Designing a minibinder against a Streptomyces VapA/VapB family protein

We begin with a 66-residue minibinder, two helices joined by a loop, that has no dependable placement on its target, a VapA/VapB family virulence-associated protein from an unclassified Streptomyces. All structures and binding effects here are computed rather than measured, and may be mistaken.

The target sequence: MTEQKTHRTVSPEIVAHDFATSMHGAMDQRKIDATVEALLSSQTGYPATLTTWGAPLPWTKFEVAITGGKTFRGGIWRGNGNRIARPGDDTESAPGMVYTDDIDALYNNTVSCQYNATVAYVNINWFDGDSNLLGNFQAATPSTLVGVGGGSGSWS

The starting binder: GKEEEARELLESIKAFKEEIKNMEEILEKEKLTGEERKMVKWDQKIFIDRLQFYIKLYEEAVKEIE

Computed backbone of the complex, before any changes:
């Protein structure tokens, strides 16, 4: 257990800063601030696994599977600069946590998502139709996918 | 530690530079719709802002090693 290399904890402040700057001008500032507060206030979550794999431009497919729960299946439109993943060849999995105050609302009301990744972390945020945060996923290390994007999908 | 933190920051900096360069080439060479062009410019600005922030964090981490 202690020999796995997948559990570097990134600073929540870095993740929150990266989210806020990426959404400035594209989302209501009060909604941005609420999401930042949630990212900084990480609480008890649901164990989950992110699986990503490449897809033809302009998007990447991914899934987040909550252990014992539902799976989000979706994709993101990437900013056309993500040349790191290749379709069908670059499948990665990352263990992490889904944090939410209301898992039924997350399952039923998600319409969009926002994806952030660096070499050190992945963060995925889920929103309802009014851009209210429903939940977020955090993992310390997927190593090969760097990018920012918006997307959609559903839980089932 | 600070040495590993600095190394990870450098790898992120390198990745952001590559993405910024890729987007600049797309803006110069591809035939984009107006909407596509706005999206690429928006993403490029995000990565430039992140690059500047990560460079600052890297400089701070290196000072603590010294």
């Amino acid at each position: 257990m202690t020999e796995q290399k997948t559990h570097r904890t990134v600073s929540p402040e870095i993740v929150a800063h990266d989210f806020a700057t990426s959404m400035h001008g594209a989302m209501d500032q009060r909604k941005i601030d609420a999401t930042v507060e949630a990212l900084l206030s990480s609480q008890t979550g649901y164990p989950a696994t992110l699986t990503t794999w490449g897809a033809p431009l302009p998007w990447t497919k991914f899934e987040v599977a909550i252990t014992g729960g539902k799976t989000f299946r979706g994709g993101i439109w990437r900013g056309n600069g993500n040349r790191i993943a290749r379709p069908g060849d670059d499948t990665e999995s990352a263990p992490g946590m889904v944090y939410t105050d209301d898992i039924d609302a997350l399952y039923n009301n998600t319409v969009s998502c926002q994806y952030n990744a660096t070499v050190a972390y992945v963060n995925i945020n889920w929103f309802d139709g009014d851009s209210n945060l429903l939940g977020n996923f955090q993992a310390a290390t997927p190593s090969t996918l760097v990018g920012v994007g918006g997307g959609s999908g559903s839980w089932s | 530690g600070k040495e590993e933190e600095a190394r990870e920051l450098l790898e992120s900096i390198k990745a952001f530079k590559e993405e910024i360069k890729n987007m600049e080439e797309i803006l110069e060479k591809e035939k984009l719709t107006g909407e596509e062009r706005k999206m690429v410019k928006w993403d490029q600005k995000i990565f430039i802002d992140r690059l500047q922030f990560y460079i600052k964090l890297y400089e701070e981490a290196v000072k603590e090693i010294e």

Each step mutates the best design so far, and only improvements are carried forward.

Hypothetically, would E to N at position 19, N to Q at 22 and D to R at 43 make this binder worse at binding or better? Neither, the prediction says. Two negative charges go and a positive one arrives, but the binder's placement remains uncertain, and we keep the starting design.

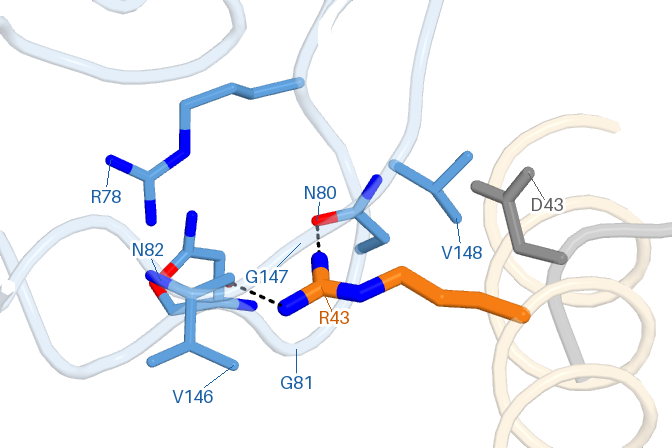
D to R at position 43 near target R78, N80 and V148, with the old side chain gray, the new one orange and target residues blue. The close-ups each come from a single predicted structure, whose polar contacts are dashed; the text follows the consensus of the predictions, so the two can differ.

Could R to F at position 50 give the binder a tighter hold? No, a looser one is predicted. An aromatic ring replaces a charge on the second helix, but with neither version reliably placed, no contacts explain the loss.

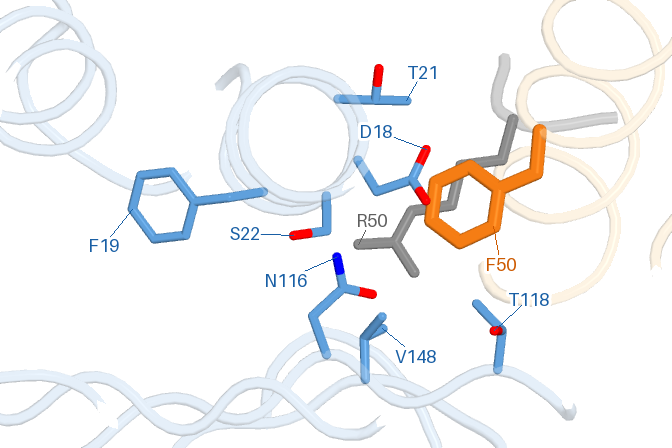
R to F at position 50, with target D18, T21, T118 and V148.

How would E to Y at position 4 and R to S at 50 change the interaction? They are expected to weaken it. Each helix gives up a charge, the binder still finds no clear seat, and we cannot tell which mutation is responsible.

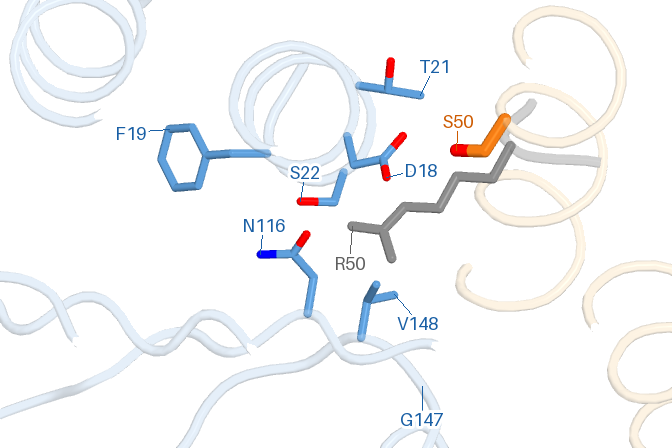
R to S at position 50, with target D18, T21, S22 and N116.

Does combining F to L at position 16, D to Q at 43 and F to Y at 53 reduce binding? No, predicted binding increases, and all three carry forward. The binder now has a definite position. Its Q43 lies against target G147 and V148, hydrogen bonding to the V148 backbone, its Y53 rests on target I14 and H17, and its L16 grazes target T118. Glutamine reaches farther than aspartate and can donate a hydrogen bond, which may suit exposed backbone, though the credit belongs to the group.

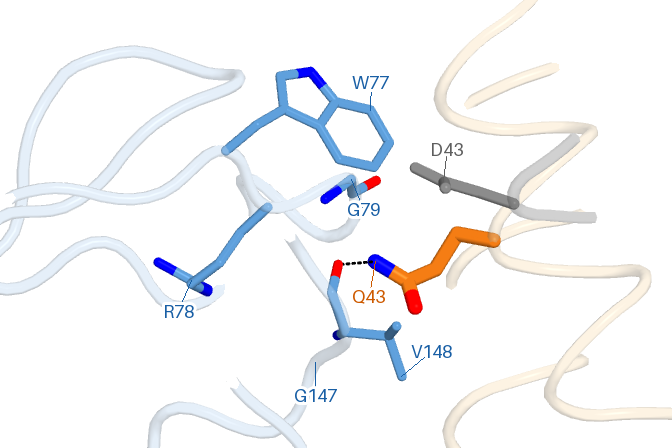
D to Q at position 43, with target W77, G147 and V148.

Would N to E at position 22, M to F at 39, Q to H at 44 and Y to R at 54 make binding worse or better? Better, by prediction, and we keep all four. Binder M39 met only target W77, whereas the broader F39 also covers R78 and G79. Binder Y54 lay on target I14 and hydrogen bonded to D18; R54 instead pairs its positive charge with that aspartate. Either change could help. The binder's E22 loses the asparagine's faint touch on target R83, and position 44 makes no lasting contact before or after.

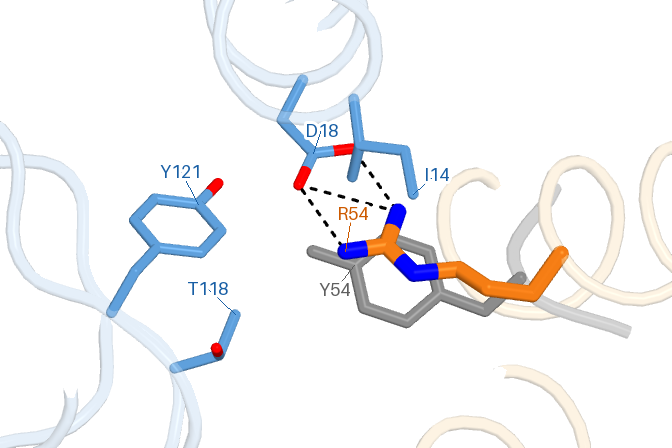
Y to R at position 54, with target I14, D18, T118 and Y121.

Could Y to A at position 53 tighten the hold? No, the modelled hold is far looser. Alanine's methyl group cannot span target I14 and H17 as the ring did, and the binder no longer sits reliably. Because this mutation comes alone, it is good evidence that binder Y53 is an anchor.

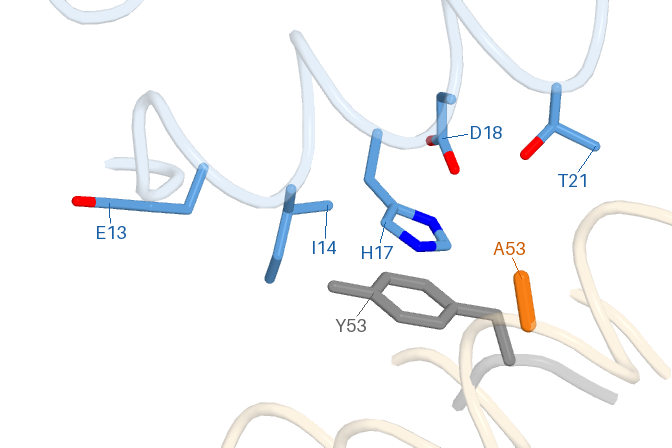
Y to A at position 53, with target I14 and H17.

How would E to V at position 19 change the interaction? It is predicted to strengthen it, so V19 stays. The glutamate pressed against target V146, while valine only brushes target V119 and V146, and binder F47 gains contact with target T118. The benefit plausibly comes from taking a charge out of a greasy patch.

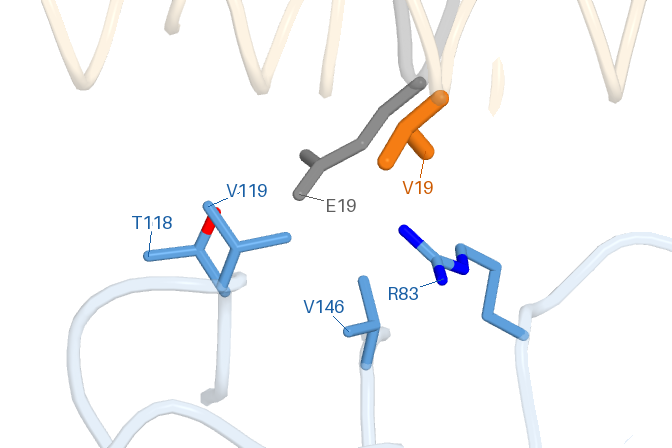
E to V at position 19, with target V119 and V146.

Does the set of F to Q at position 39, Q to E at 43, R to Y at 54 and I to T at 55 reduce binding? Yes, computed binding falls. Binder Q39 only skims the target surface that phenylalanine covered, and Y54 trades the salt bridge to target D18 for packing and a hydrogen bond, with binder R50 taking over the bridge. The binder's E43 keeps the backbone hydrogen bond, and position 55 stays out of contact. Thinner packing may be the cost, since binder I46 also leaves target V148 and binder F47 leaves target T118.

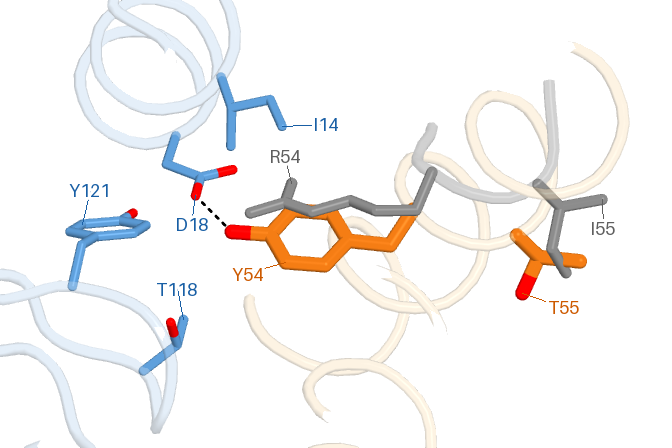
R to Y at position 54 and I to T at 55, with target I14, D18 and T118.

Suppose we try V to D at position 19, Q to L at 43 and F to S at 47: is binding worse or better? Far worse in the prediction, with no trustworthy placement left. Aspartate returns a charge beside target V119 and V146, leucine's side chain cannot hydrogen bond to target V148, and serine lacks the ring that covered target T118, V146 and G147. Any of these could contribute.

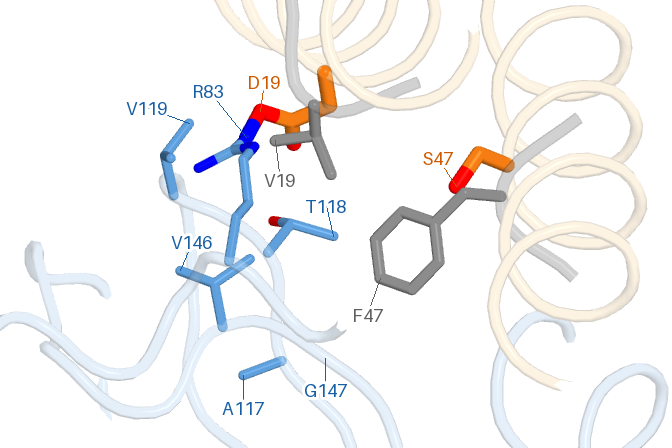
V to D at position 19 and F to S at 47, with target T118, V119 and V146.

Could L to I at position 16, E to D at 36, F to V at 39 and I to M at 46 give a firmer grip? No, the predicted grip loosens, and the binder shifts. Its positions 16 and 36 lose light contacts with target T118 and N80, respectively. Its V39 meets target N82 instead of W77 through G79, and its M46 keeps target S22 but exchanges V148 for T21. Even modest changes of shape seem to disturb the fit, despite a new salt bridge from binder R50 to target D18.

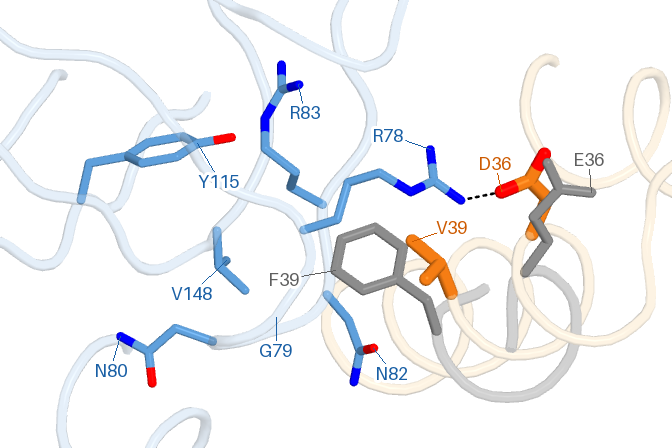
F to V at position 39 and E to D at 36, with target R78, G79, N80 and N82.

How would E to K at position 8, L to M at 32, F to Y at 39 and F to K at 47 change the interaction? They are expected to weaken it greatly, and the placement becomes uncertain. Beforehand, binder E8 had no stable partner, L32 touched target N80, and both phenylalanines lay against the target. Putting a charged lysine where binder F47 covered target V146 is a reasonable suspect, but it is not tested alone.

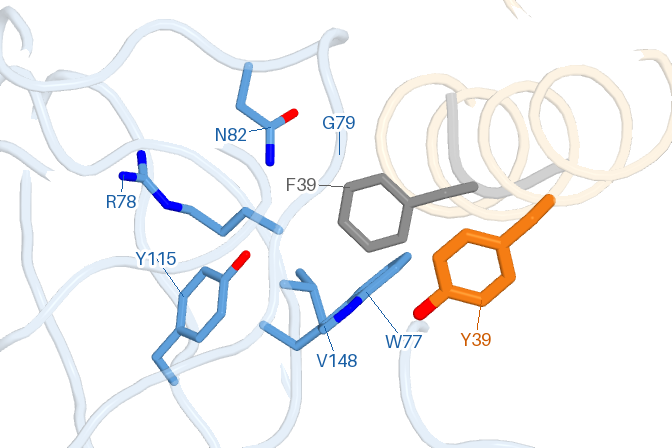
F to Y at position 39, overlaid on the earlier design's pose, with target W77, R78 and G79.

Does making E to Y at position 22, Y to H at 53 and L to I at 57 reduce binding? Yes, according to the prediction. Binder E22, which by now forms a salt bridge with target R83, gives way to a tyrosine that hydrogen bonds to that residue's backbone. The binder's smaller H53 keeps target H17 but loses I14, which binder I57 still touches. A salt bridge gained between binder R50 and target D18 apparently does not compensate.

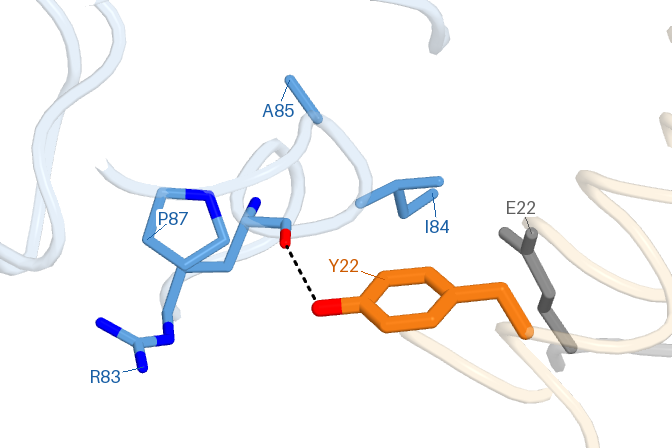
E to Y at position 22, with target R83 and I84.

Hypothetically, would S to D at position 12 make binding worse or better? Better, as modelled, and D12 joins the best design so far. Serine had no regular partner, whereas aspartate forms a salt bridge with target R8, and binder E8 settles against the same arginine. Matching charges at the edge of the interface is the likely explanation.

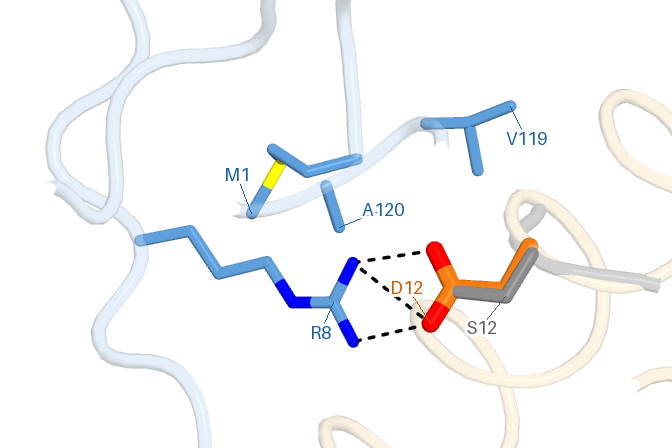
S to D at position 12, with target R8 and V119.

Could L to V at position 16, V to Q at 40, F to Y at 47 and R to N at 54 tighten the hold? No, the computed hold is much looser, and the binder loses its defined position. Its L16 had brushed target T118 and V119, and its V40 had rested on target N80. Asparagine cannot keep the salt bridge to target D18, and tyrosine adds a hydroxyl that may fit poorly near target V146 and G147. We cannot separate these effects.

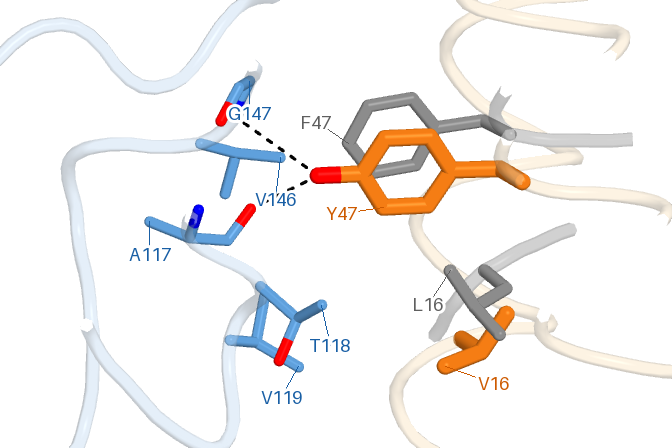
F to Y at position 47 and L to V at 16, with target T118, V119, V146 and G147.

How would A to I at position 15 and Y to T at 53 affect the interaction? They are predicted to weaken it sharply. Binder position 15 touches target V119 either way, but T53 retains only target H17, losing I14. Binder R50 gains a hydrogen bond to target S22. The earlier alanine result points toward the missing ring, although the added bulk at 15 may also matter.

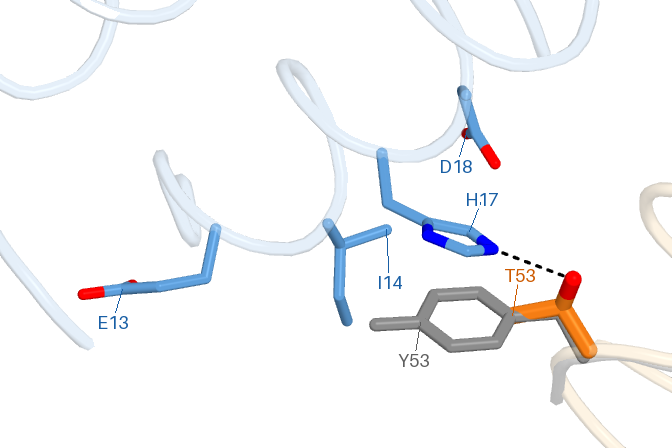
Y to T at position 53, with target I14 and H17.

Does L to I at position 57, on its own, reduce binding? Yes, predicted binding drops. Both side chains touch target I14, yet binder E8 and D12 lose their contacts with target R8. Isoleucine branches closer to the backbone and might nudge the helices, but the local contact does not explain the result.

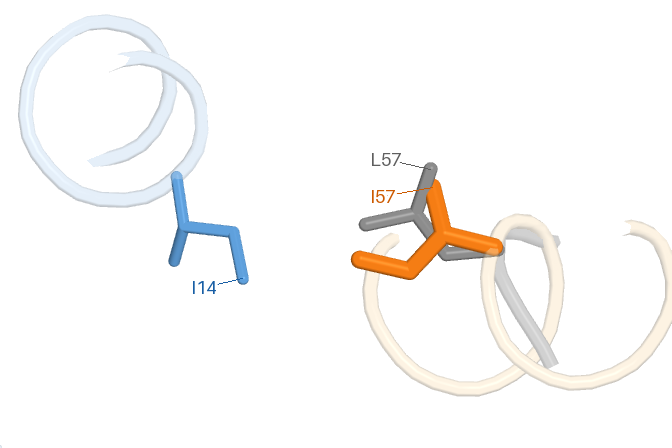
L to I at position 57, with target I14.

Would E to K at position 36 make the binder worse or better? Neither: expected binding is about the same, and we keep E36. Neither side chain holds a contact with the target here, which probably explains why reversing the charge matters so little. Binder D12 picks up target V119 without evident benefit.

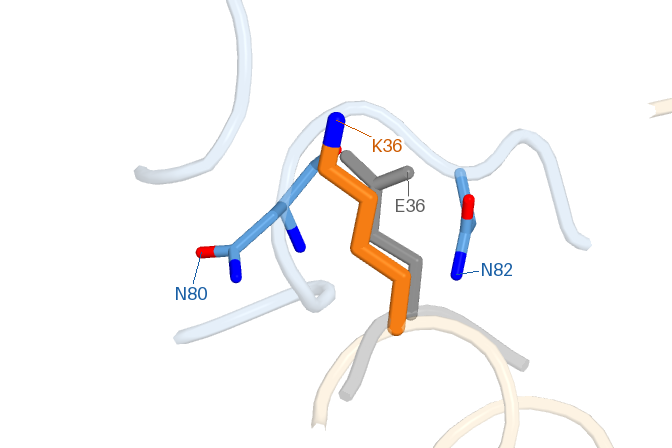
E to K at position 36, with target N80 and N82.

Could M to Y at position 23 and R to F at 50 give a tighter hold? Yes, a tighter hold is predicted, and both are kept. Binder Y23 reaches target I84, where methionine had no stable contact. Binder R50 lay against target D18 and hydrogen bonded to N116 and the A117 backbone; F50 instead nestles among target D18, T21, T118 and V148. The binder shifts, bringing its E22, V40 and I46 onto target I84, G81 and T21, respectively, while its D12 parts from target R8 and its F47 from target T118. Recall that the same mutation at 50 hurt the starting design. Perhaps the ring helps only in an already seated binder, or perhaps Y23 supplies the gain.

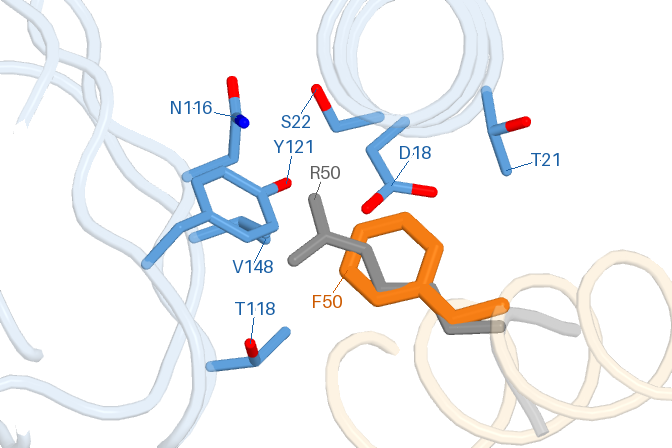
R to F at position 50, with target D18, T21, T118 and V148.

How would E to S at position 22, D to S at 49, F to Y at 50 and L to I at 57 change the interaction? The prediction suggests they likely wouldn't, so none is kept. Binder Y50 preserves the ring's contacts and adds hydrogen bonds to target N116 and the D18 backbone, binder Q43 gains packing on target V148, and binder I57 stays on target I14. However, the binder's positions 22 and 23 let go of target I84, its S49 scarcely reaches target T21, and its E36 and V40 leave target N80 and G81. Gains and losses may cancel.

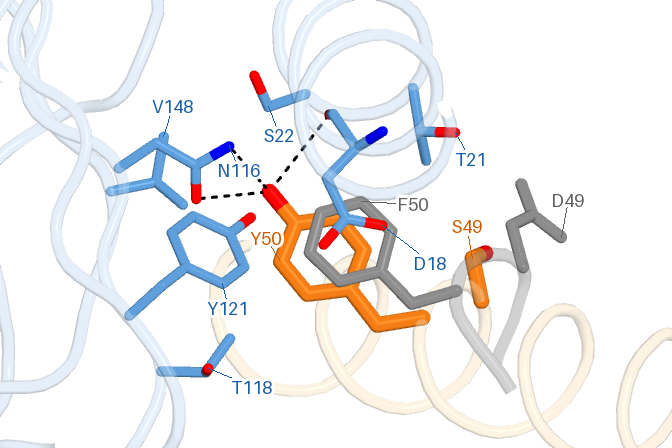
F to Y at position 50 and D to S at 49, with target D18, T21 and N116.

The best design overall is the one that gains Y23 and F50. It also carries the mutations to D12, L16, V19, E22, F39, Q43, H44, Y53 and R54, and it is predicted to bind far better than the start, with a confidently modelled interface.

Its sequence: GKEEEARELLEDIKALKEVIKEYEEILEKEKLTGEERKFVKWQHKIFIDFLQYRIKLYEEAVKEIE

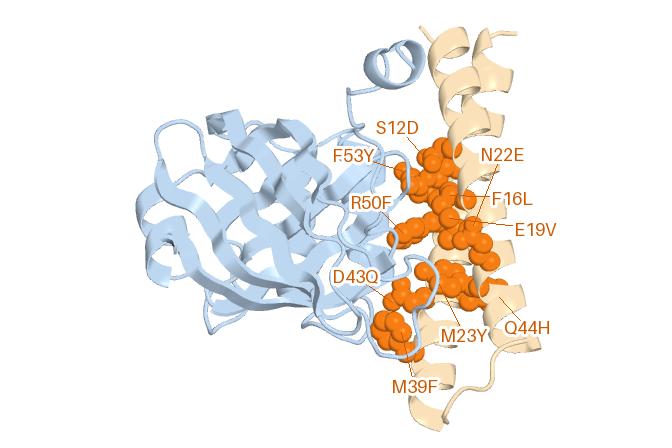
The whole final complex, with the target pale blue, the binder pale orange and side chains that differ from the start as orange spheres.

So what does this target want from a binder? The predictions favor an interface carried mainly by the binder's second helix, with aromatic rings spaced along it: F39 on the target loop at R78, G79 and N82, F47 on target V146 and G147, F50 among target D18, T21, T118 and V148, and Y53 across target I14 and H17. The evidence is most direct for Y53, while tyrosine also appears acceptable at 50. Hydrophobic side chains fill in around them, binder W42 and I46 on target V148 and binder L57 on target I14. Polar contacts complete the helix, with binder Q43 hydrogen bonding to the target's V148 backbone and binder R54 pairing with target D18.

Elsewhere, the predictions favor a small nonpolar residue at binder position 19, beside target V146. Binder E22 and Y23 lie on target I84, and binder I26 and E30 meet target R83 through packing and a salt bridge. An aspartate at binder position 12 helps when introduced, although its salt bridge is absent from the final complex.

The predictions argue against shrinking the binder's Y53 and against isoleucine alone at 57. More tentatively, since these mutations come in groups, they disfavor replacing F39 or F47, giving up the positive charge at 54, or returning an acid to position 19.